# Designing a nanobody against uracil phosphoribosyltransferase

The target is uracil phosphoribosyltransferase from Bacteroidota, possibly a single domain of it: MVINLSEGHSLVSNWVAELRDTEIQKDRMRFRRNLERIGEVAAYEISKILPAVDREVTTALGTANAQVLAEQPVLTTILRAGLPLHQGLLNYFDQADCAFVSAYRKHHPDGSFEIALEYYSSPDIEDRILILSDPMLATGASLVKRRSGLRYQNPELAEIIGSVLK

The starting nanobody, numbered sequentially along its chain: EVQLVESGGGVVQPGGSLRLSCAASGSYFRILLMAWYRQAPGKQRELVALIISSGSTGSADSVKGRFTISRVNAKDTVYLQMNSLRPEDTALYYCYMEALVGSGDKEYWGQGTLVTVSS

The predicted pose of the binder on its target:
Amino acid sequence: MVINLSEGHSLVSNWVAELRDTEIQKDRMRFRRNLERIGEVAAYEISKILPAVDREVTTALGTANAQVLAEQPVLTTILRAGLPLHQGLLNYFDQADCAFVSAYRKHHPDGSFEIALEYYSSPDIEDRILILSDPMLATGASLVKRRSGLRYQNPELAEIIGSVLK
Amino acid sequence: EVQLVESGGGVVQPGGSLRLSCAASGSYFRILLMAWYRQAPGKQRELVALIISSGSTGSADSVKGRFTISRVNAKDTVYLQMNSLRPEDTALYYCYMEALVGSGDKEYWGQGTLVTVSS
């Protein structure tokens, strides 16, 4: 599933235009702030499709039921360019765990290369819902439900990252 | 100008512990990330652990559960607690910082502190 936040008009369209503008993008503080803003909007939209459970809450008017997130996602980002988007997501998923991915070219003696991934995570993230932040995918974050264990999937994850936002 | 000063390296037996520290000084607008890298003889420099401004951390699988990066509140000091040290952890350990300075993003490296794990 792909959700394009800039489809239609909104403040997201303004921020994307600023990110692409060759003069405005020179302001690195504003560039990072606009990515953070996009991450905040993305968190809201992503939360609508995450699993929820019913919970009773005690209010001043009595007991009410609310639907709340079933589990916190793992906020995953491509180092280092993904960090502003990651911060935007974290501002709203403020109980989420974090993971980080570094991607690089591994050169072979015969002149070929492959894309290698290194994962840097806090505690075990096996069977968790991942939200991947990658600004190189044209201004968006993507939801990637990780199959068992990030540590097992270097080539497949790189291909998934590259194809999710087509 | 930003400067990073590492300390805490030394010689330790396998299974031992060391705590590295890195203090940042100088003028910068905001720290984006601080990290520890290491470089063993004949190897490429590799990222060991990182901490971002929110306090969230990550570590490489080879050291997960043994090394912990932390940051002292209100200080620009980062630590690497290294437990259960192994001979393959022998390396020159570098402090790293990425920060906003003026209108740009800049990377800063320390000079390194040597950790030797040998029996």

Every structure and binding outcome here is a computational prediction, not a measurement.

## Trial 1: Asp105Leu

Asp105, in the binder's CDR3, just grazes the target's Arg28 and Arg32. With leucine there, the binder is predicted to bind far more weakly than the starting design. The model cannot place it reliably, perhaps because a hydrocarbon now faces two positive charges where an acid had complemented them.

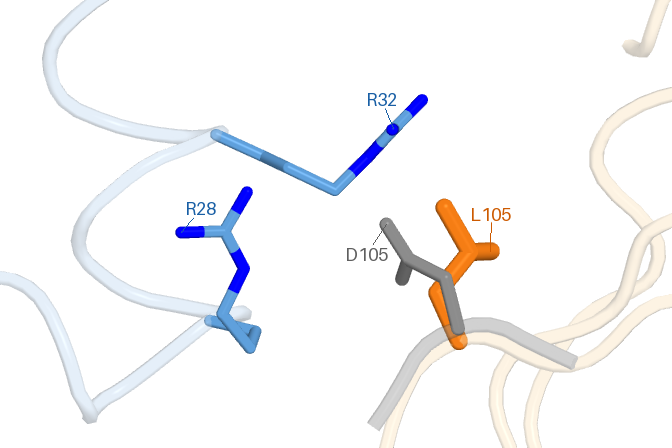
Asp105Leu laid onto the earlier pose near target Arg28 and Arg32, with the old side chain gray, the new one orange and target residues blue. Throughout, dashed lines are the polar contacts of just the one model drawn; only those that persist from model to model count as bonds in the text.

## Trial 2: Asp105Glu

The same aspartate, at the edge of the two arginines, becomes glutamate. Per the model, this probably enhances recognition of the target. Glu105 forms salt bridges with both Arg28 and Arg32, so one extra methylene seems to bring the charge within reach. This becomes the best design so far.

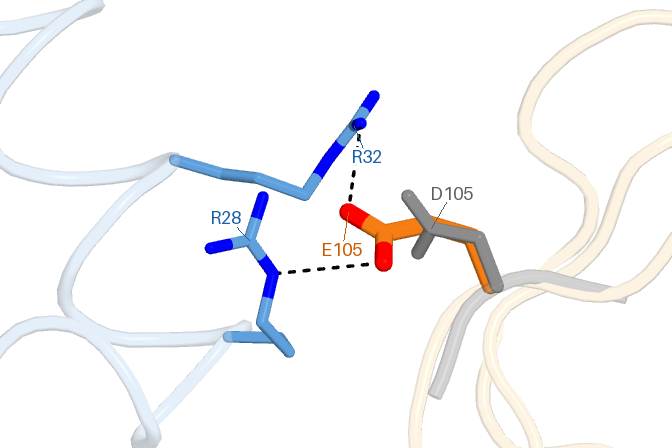
Asp105Glu beside target Arg28 and Arg32.

## Trial 3: Leu50Phe

Leu50, in CDR2, nestles against the target's Leu79, Phe100 and Tyr120. With phenylalanine in its place, binding is expected to fall sharply relative to the best design so far. No dependable pose emerges. The patch is hydrophobic, but it may have no room for a rigid ring.

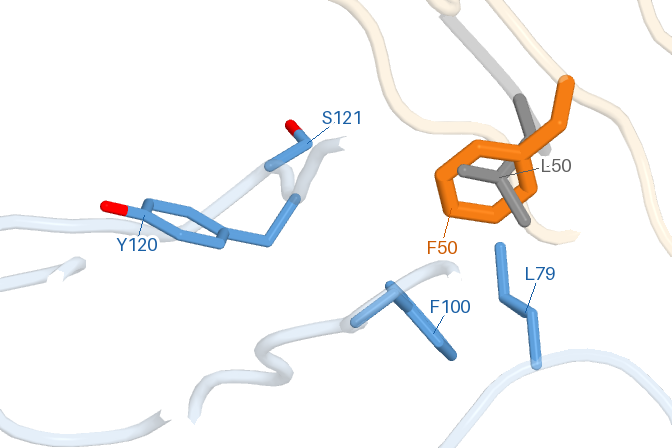
Leu50Phe among target Leu79, Phe100, Tyr120 and Ser121.

## Trial 4: Gly58Thr

Gly58, also in CDR2, brushes the target's Phe100, Tyr120, Ser121 and Ser122. Against the best design so far, threonine here likely loses heavily on binding. The model finds no convincing complex. Neighbouring binder Ser59 makes a backbone-to-backbone hydrogen bond with target Ser121, and a side chain at 58 could hinder that close approach.

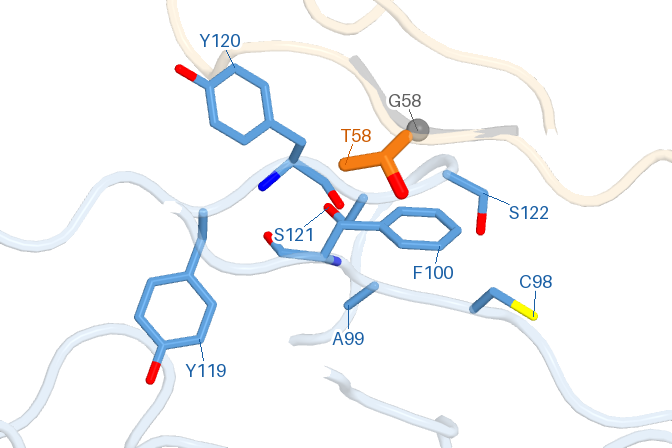
Gly58Thr laid onto the earlier pose near target Phe100 and Tyr119 to Ser122.

## Trial 5: Lys106Glu

Lys106, in CDR3, has no lasting contact with the target. The glutamate variant is predicted to bind more weakly than the best design so far. Glu106 makes no lasting contact either, while binder Thr57 and Lys64 gain interactions with target Ser122. These contacts do not explain the loss.

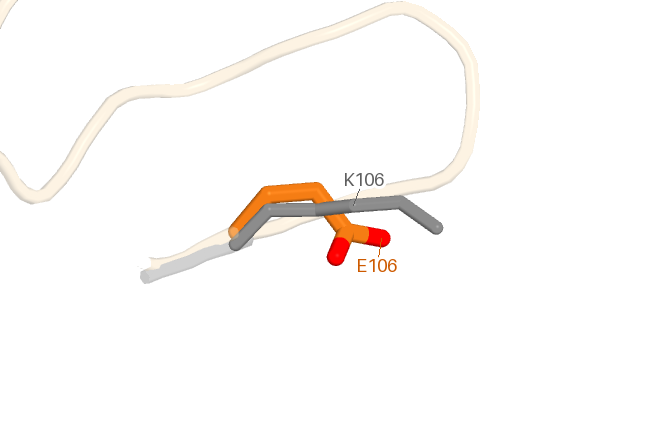
Lys106Glu, with no target residue close enough to draw.

## Trial 6: Leu50Ser and Gly58Ala

Both swaps lie in CDR2, where Leu50 rests on target Leu79, Phe100 and Tyr120, and Gly58 skims Phe100 and Tyr120 to Ser122. Per the model, the pair probably impairs recognition severely. The binder's placement becomes uncertain. Serine would give up hydrophobic contact and alanine might crowd the target, but their effects cannot be separated.

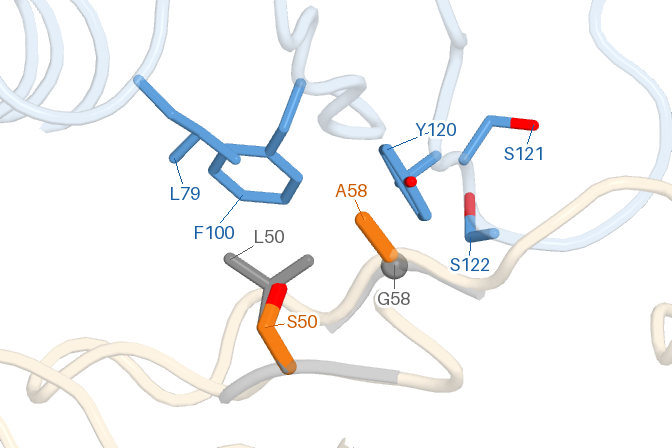
Leu50Ser and Gly58Ala laid onto the earlier pose near target Leu79, Phe100 and Tyr120 to Ser122.

## Trial 7: Gly104Asp

Gly104, in CDR3, lightly touches target Arg28. With aspartate here, binding is expected to decrease relative to the best design so far. Asp104 finds no steady partner. Binder Glu98 and Glu107 lose their packing against target Arg80, and binder Arg30 is no longer close to the like charge of target Arg32. These distant changes suggest that the loop, deprived of a flexible glycine, sits differently.

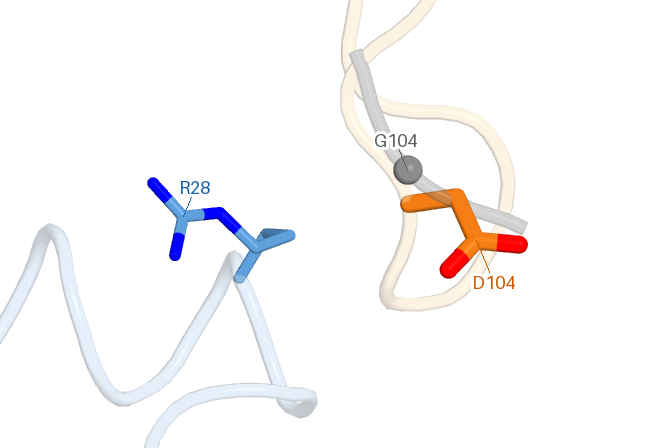
Gly104Asp near target Arg28.

## Trial 8: Ser56Thr and Glu107Arg

Ser56, in CDR2, lies against target Cys98, while Glu107, in CDR3, leans on target Arg80 and forms a salt bridge with it. Against the best design so far, the double swap likely loses by a wide margin. It yields no trustworthy pose. Replacing a salt bridge with two facing arginines is the obvious suspect, though the threonine may contribute.

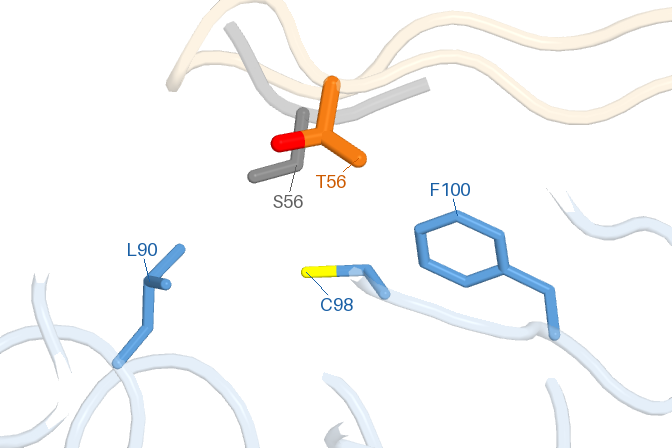
Ser56Thr near target Leu90, Cys98 and Phe100.

## Trial 9: Gly58His

Histidine replaces the glycine that skims target Phe100 and Tyr120 to Ser122. This binder is predicted to bind much more weakly than the best design so far. As with threonine, the model cannot settle on a pose, which fits the idea that there is little space beside the target's strand.

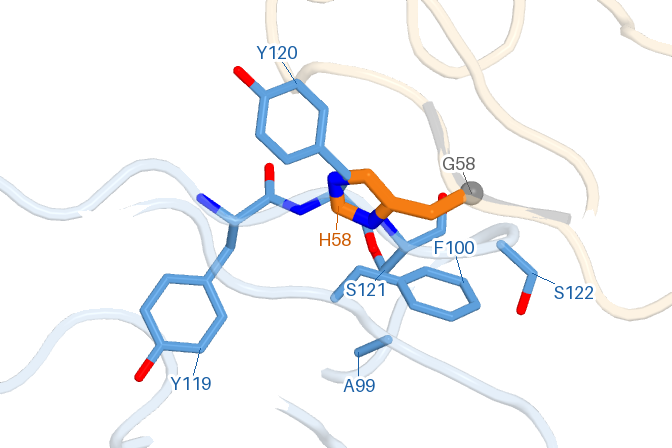
Gly58His laid onto the earlier pose near target Phe100 and Tyr119 to Ser122.

## Trial 10: Leu100Met

The binder's Leu100, in CDR3, rests against target Met29. Per the model, methionine here probably improves recognition. Met100 keeps that contact and adds one with target Arg28, plausibly because a longer, unbranched chain can lie along both helix residues. The swap joins Glu105 in the best design so far.

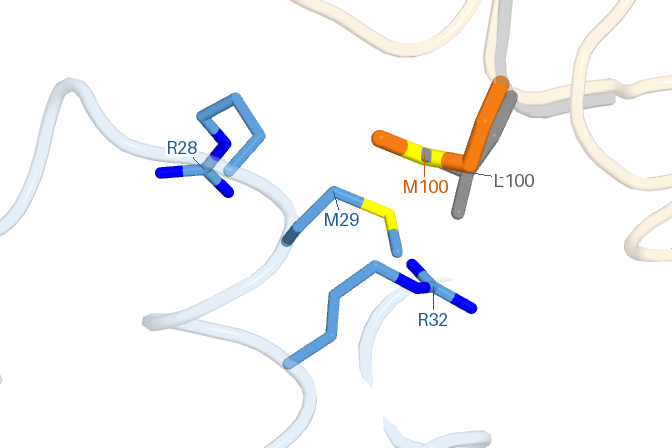
Leu100Met beside target Arg28, Met29 and Arg32.

## Trial 11: Leu33Ile and Gly58Ala

Leu33, in CDR1, only grazes target Leu79, Arg80 and Leu83, and Gly58 brushes Phe100, Tyr120 and Ser121. With both swaps, binding is expected to drop steeply relative to the best design so far. Ile33 has no steady target contact. Ala58 presses against all three of the glycine's neighbours, but binder Leu50 loses its hold on Tyr120. The added methyl may prop the surfaces apart, though either swap could be responsible.

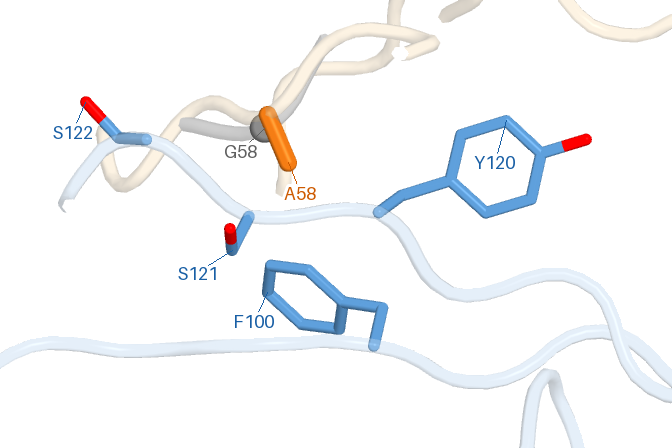
Gly58Ala beside target Phe100, Tyr120, Ser121 and Ser122.

## Trial 12: Ser53Arg and Gly104Asp

Ser53, in CDR2, makes glancing contact with target Gln87, as Gly104 does with Arg28. Against the best design so far, this pair likely loses on binding. Neither new side chain engages the target steadily. Asp104 was already unfavourable alone, so it could account for the loss, and the arginine's effect remains unclear.

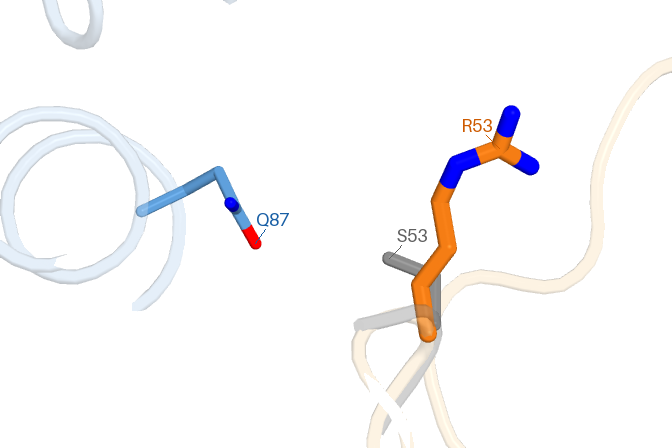
Ser53Arg near target Gln87.

## Trial 13: Met100Glu

The binder's Met100 lies along target Arg28 and Met29. The glutamate variant is predicted to bind more weakly than the best design so far. Glu100 gains a salt bridge with target Arg32 but gives up both packing contacts. Even amid arginines, nonpolar contact seems to be worth more at this position than another charge pair.

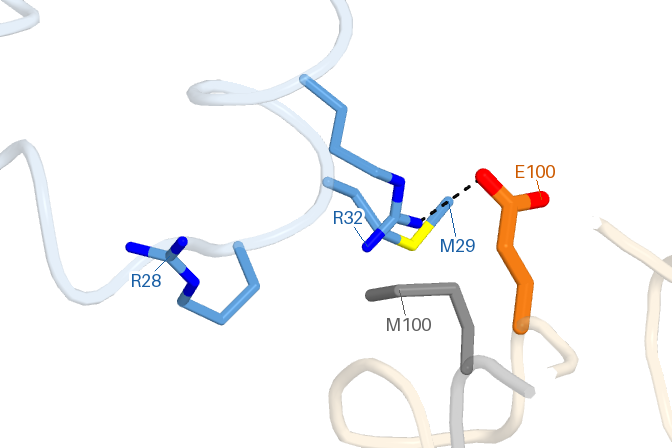
Met100Glu beside target Arg28, Met29 and Arg32.

## Trial 14: Leu33Met and Ser103Asn

Leu33 sits at the fringe of target Leu79, Arg80 and Leu83, and Ser103, in CDR3, at the fringe of Lys26 and Arg28. Per the model, the two swaps together probably enhance recognition. Met33 now fits against Arg80 and Leu83. Asn103 lies against Asp27 and Arg28, hydrogen bonding to Asp27 and to the backbone of Arg28 and Met29. Both longer side chains appear to close gaps, so neither can take sole credit. Both are carried into the best design so far.

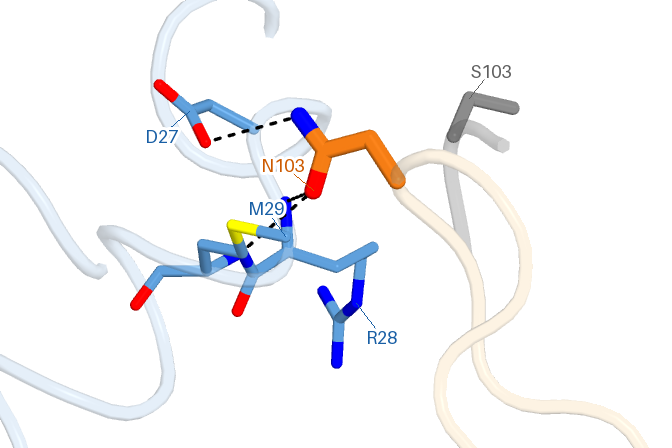
Ser103Asn beside target Asp27, Arg28 and Met29.

## Trial 15: Glu105Asp

Glu105 lies against target Arg28 and forms salt bridges with it and Arg32. On returning to aspartate, binding is expected to decrease greatly relative to the best design so far. Only the bridge to Arg32 survives. Binder Met100 shifts from Arg28 to Arg32, and Asn103 loses its packing with Asp27 and its hydrogen bond to the Arg28 backbone. Glutamate's reach apparently helps hold this whole stretch of CDR3 in place.

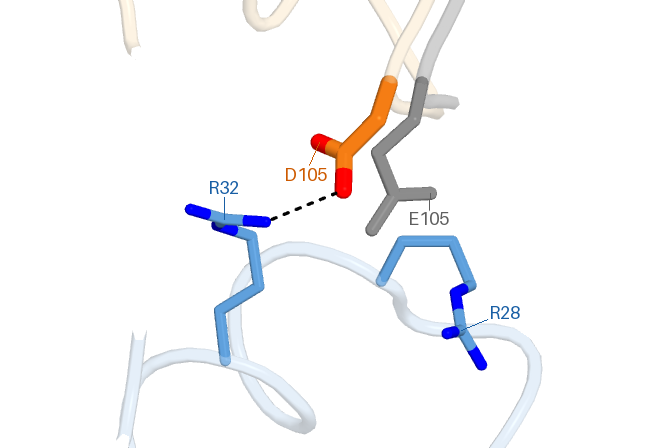
Glu105Asp beside target Arg28 and Arg32.

## Trial 16: Phe29Leu

The binder's Phe29, in CDR1, rests on the target's Met29. Against the best design so far, leucine here likely ties on binding. Leu29 only just reaches the methionine, which suggests that the ring's fuller contact adds little. Phe29 is retained.

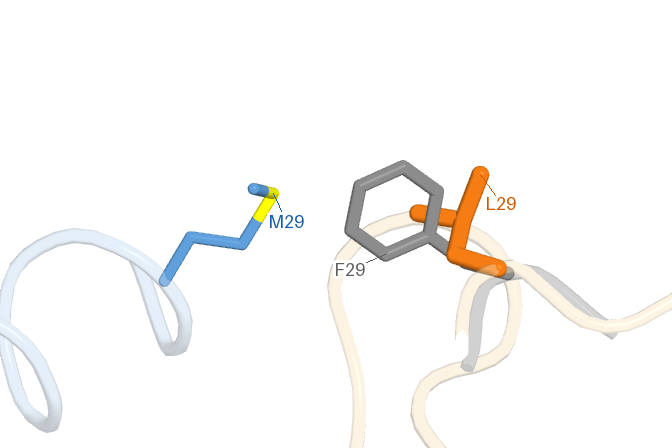
Phe29Leu near target Met29.

## Trial 17: Arg30Ile and Ile52Val

Arg30, in CDR1, sits near the like charge of target Arg32, and Ile52, in CDR2, fits against target Leu83 and Phe100. The double variant is predicted to bind far more weakly than the best design so far. The model offers no reliable pose. Any relief from repulsion may be outweighed by valine's shorter reach into the hydrophobic patch, or Arg30 may matter in a way its contacts do not show.

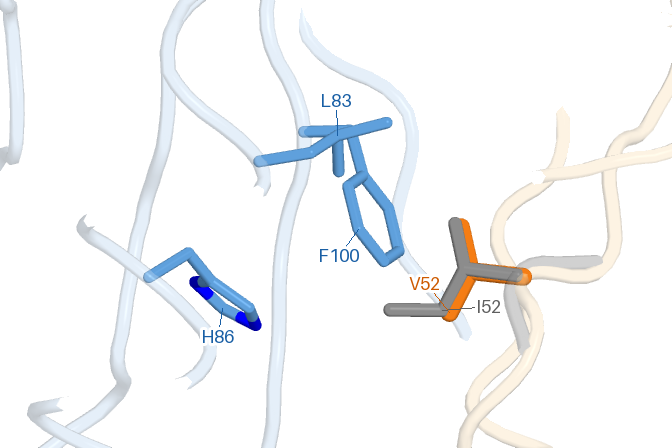
Ile52Val laid onto the earlier pose near target Leu83, His86 and Phe100.

## Trial 18: Ser59Thr

Ser59, in CDR2, makes a backbone-to-backbone hydrogen bond with target Ser121. Per the model, threonine probably leaves recognition intact. Thr59 keeps the bond, as one would expect of an interaction that does not use the side chain. Ser59 stays.

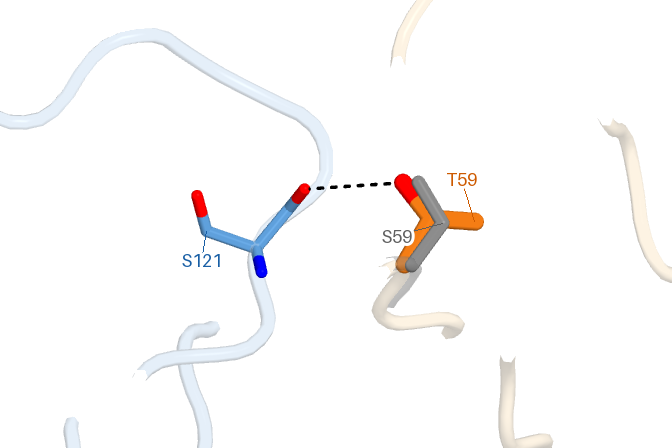
Ser59Thr beside target Ser121.

## The best design and what the target wants

The best design overall comes from trial 14 and carries Leu33Met, Leu100Met, Ser103Asn and Asp105Glu. It is predicted to bind far better than the start, with moderate confidence in the modelled interface.

Its sequence: EVQLVESGGGVVQPGGSLRLSCAASGSYFRILMMAWYRQAPGKQRELVALIISSGSTGSADSVKGRFTISRVNAKDTVYLQMNSLRPEDTALYYCYMEAMVGNGEKEYWGQGTLVTVSS

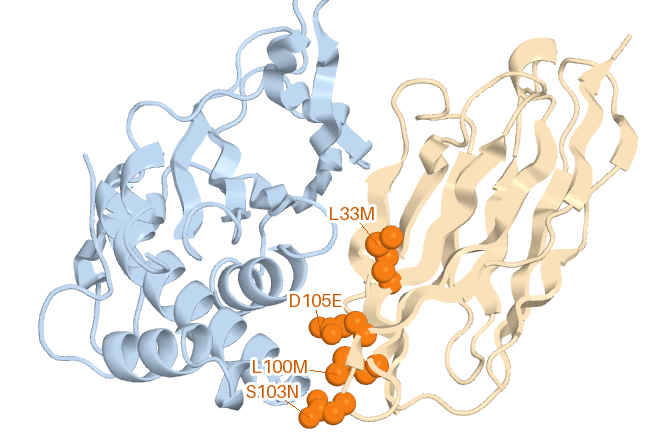
The whole final complex, with the target pale blue, the binder pale orange and the side chains that differ from the start as orange spheres.

Around target Asp27, Arg28, Met29 and Arg32, the predictions favor CDR3 side chains with enough reach: glutamate at 105 to bridge both arginines, and methionine at 100 to lie along Arg28 and Met29. Asparagine at 103 adds hydrogen bonds, though it is tested only together with Met33. Extra acid is not generally helpful, since it fares worse at 100, 104 and 106.

Target Arg80 is held by binder Tyr96, Glu98 and Glu107, with Met33 alongside. The models suggest keeping this hydrogen bond donor's partners polar or acidic and avoiding a positive charge at 107, although that swap is never tested alone.

On the hydrophobic patch of target Leu79, Leu83, Phe100 and Tyr120, the predictions favor keeping the aliphatic Leu50 and Ile52. A ring at 50 fares badly, as do the double swaps that shrink either residue. They also favor glycine at 58, where every variant with a side chain does far worse, next to the backbone pairing with target Ser121. There is more freedom at binder position 59, which accepts serine or threonine, and at 29, which accepts phenylalanine or leucine.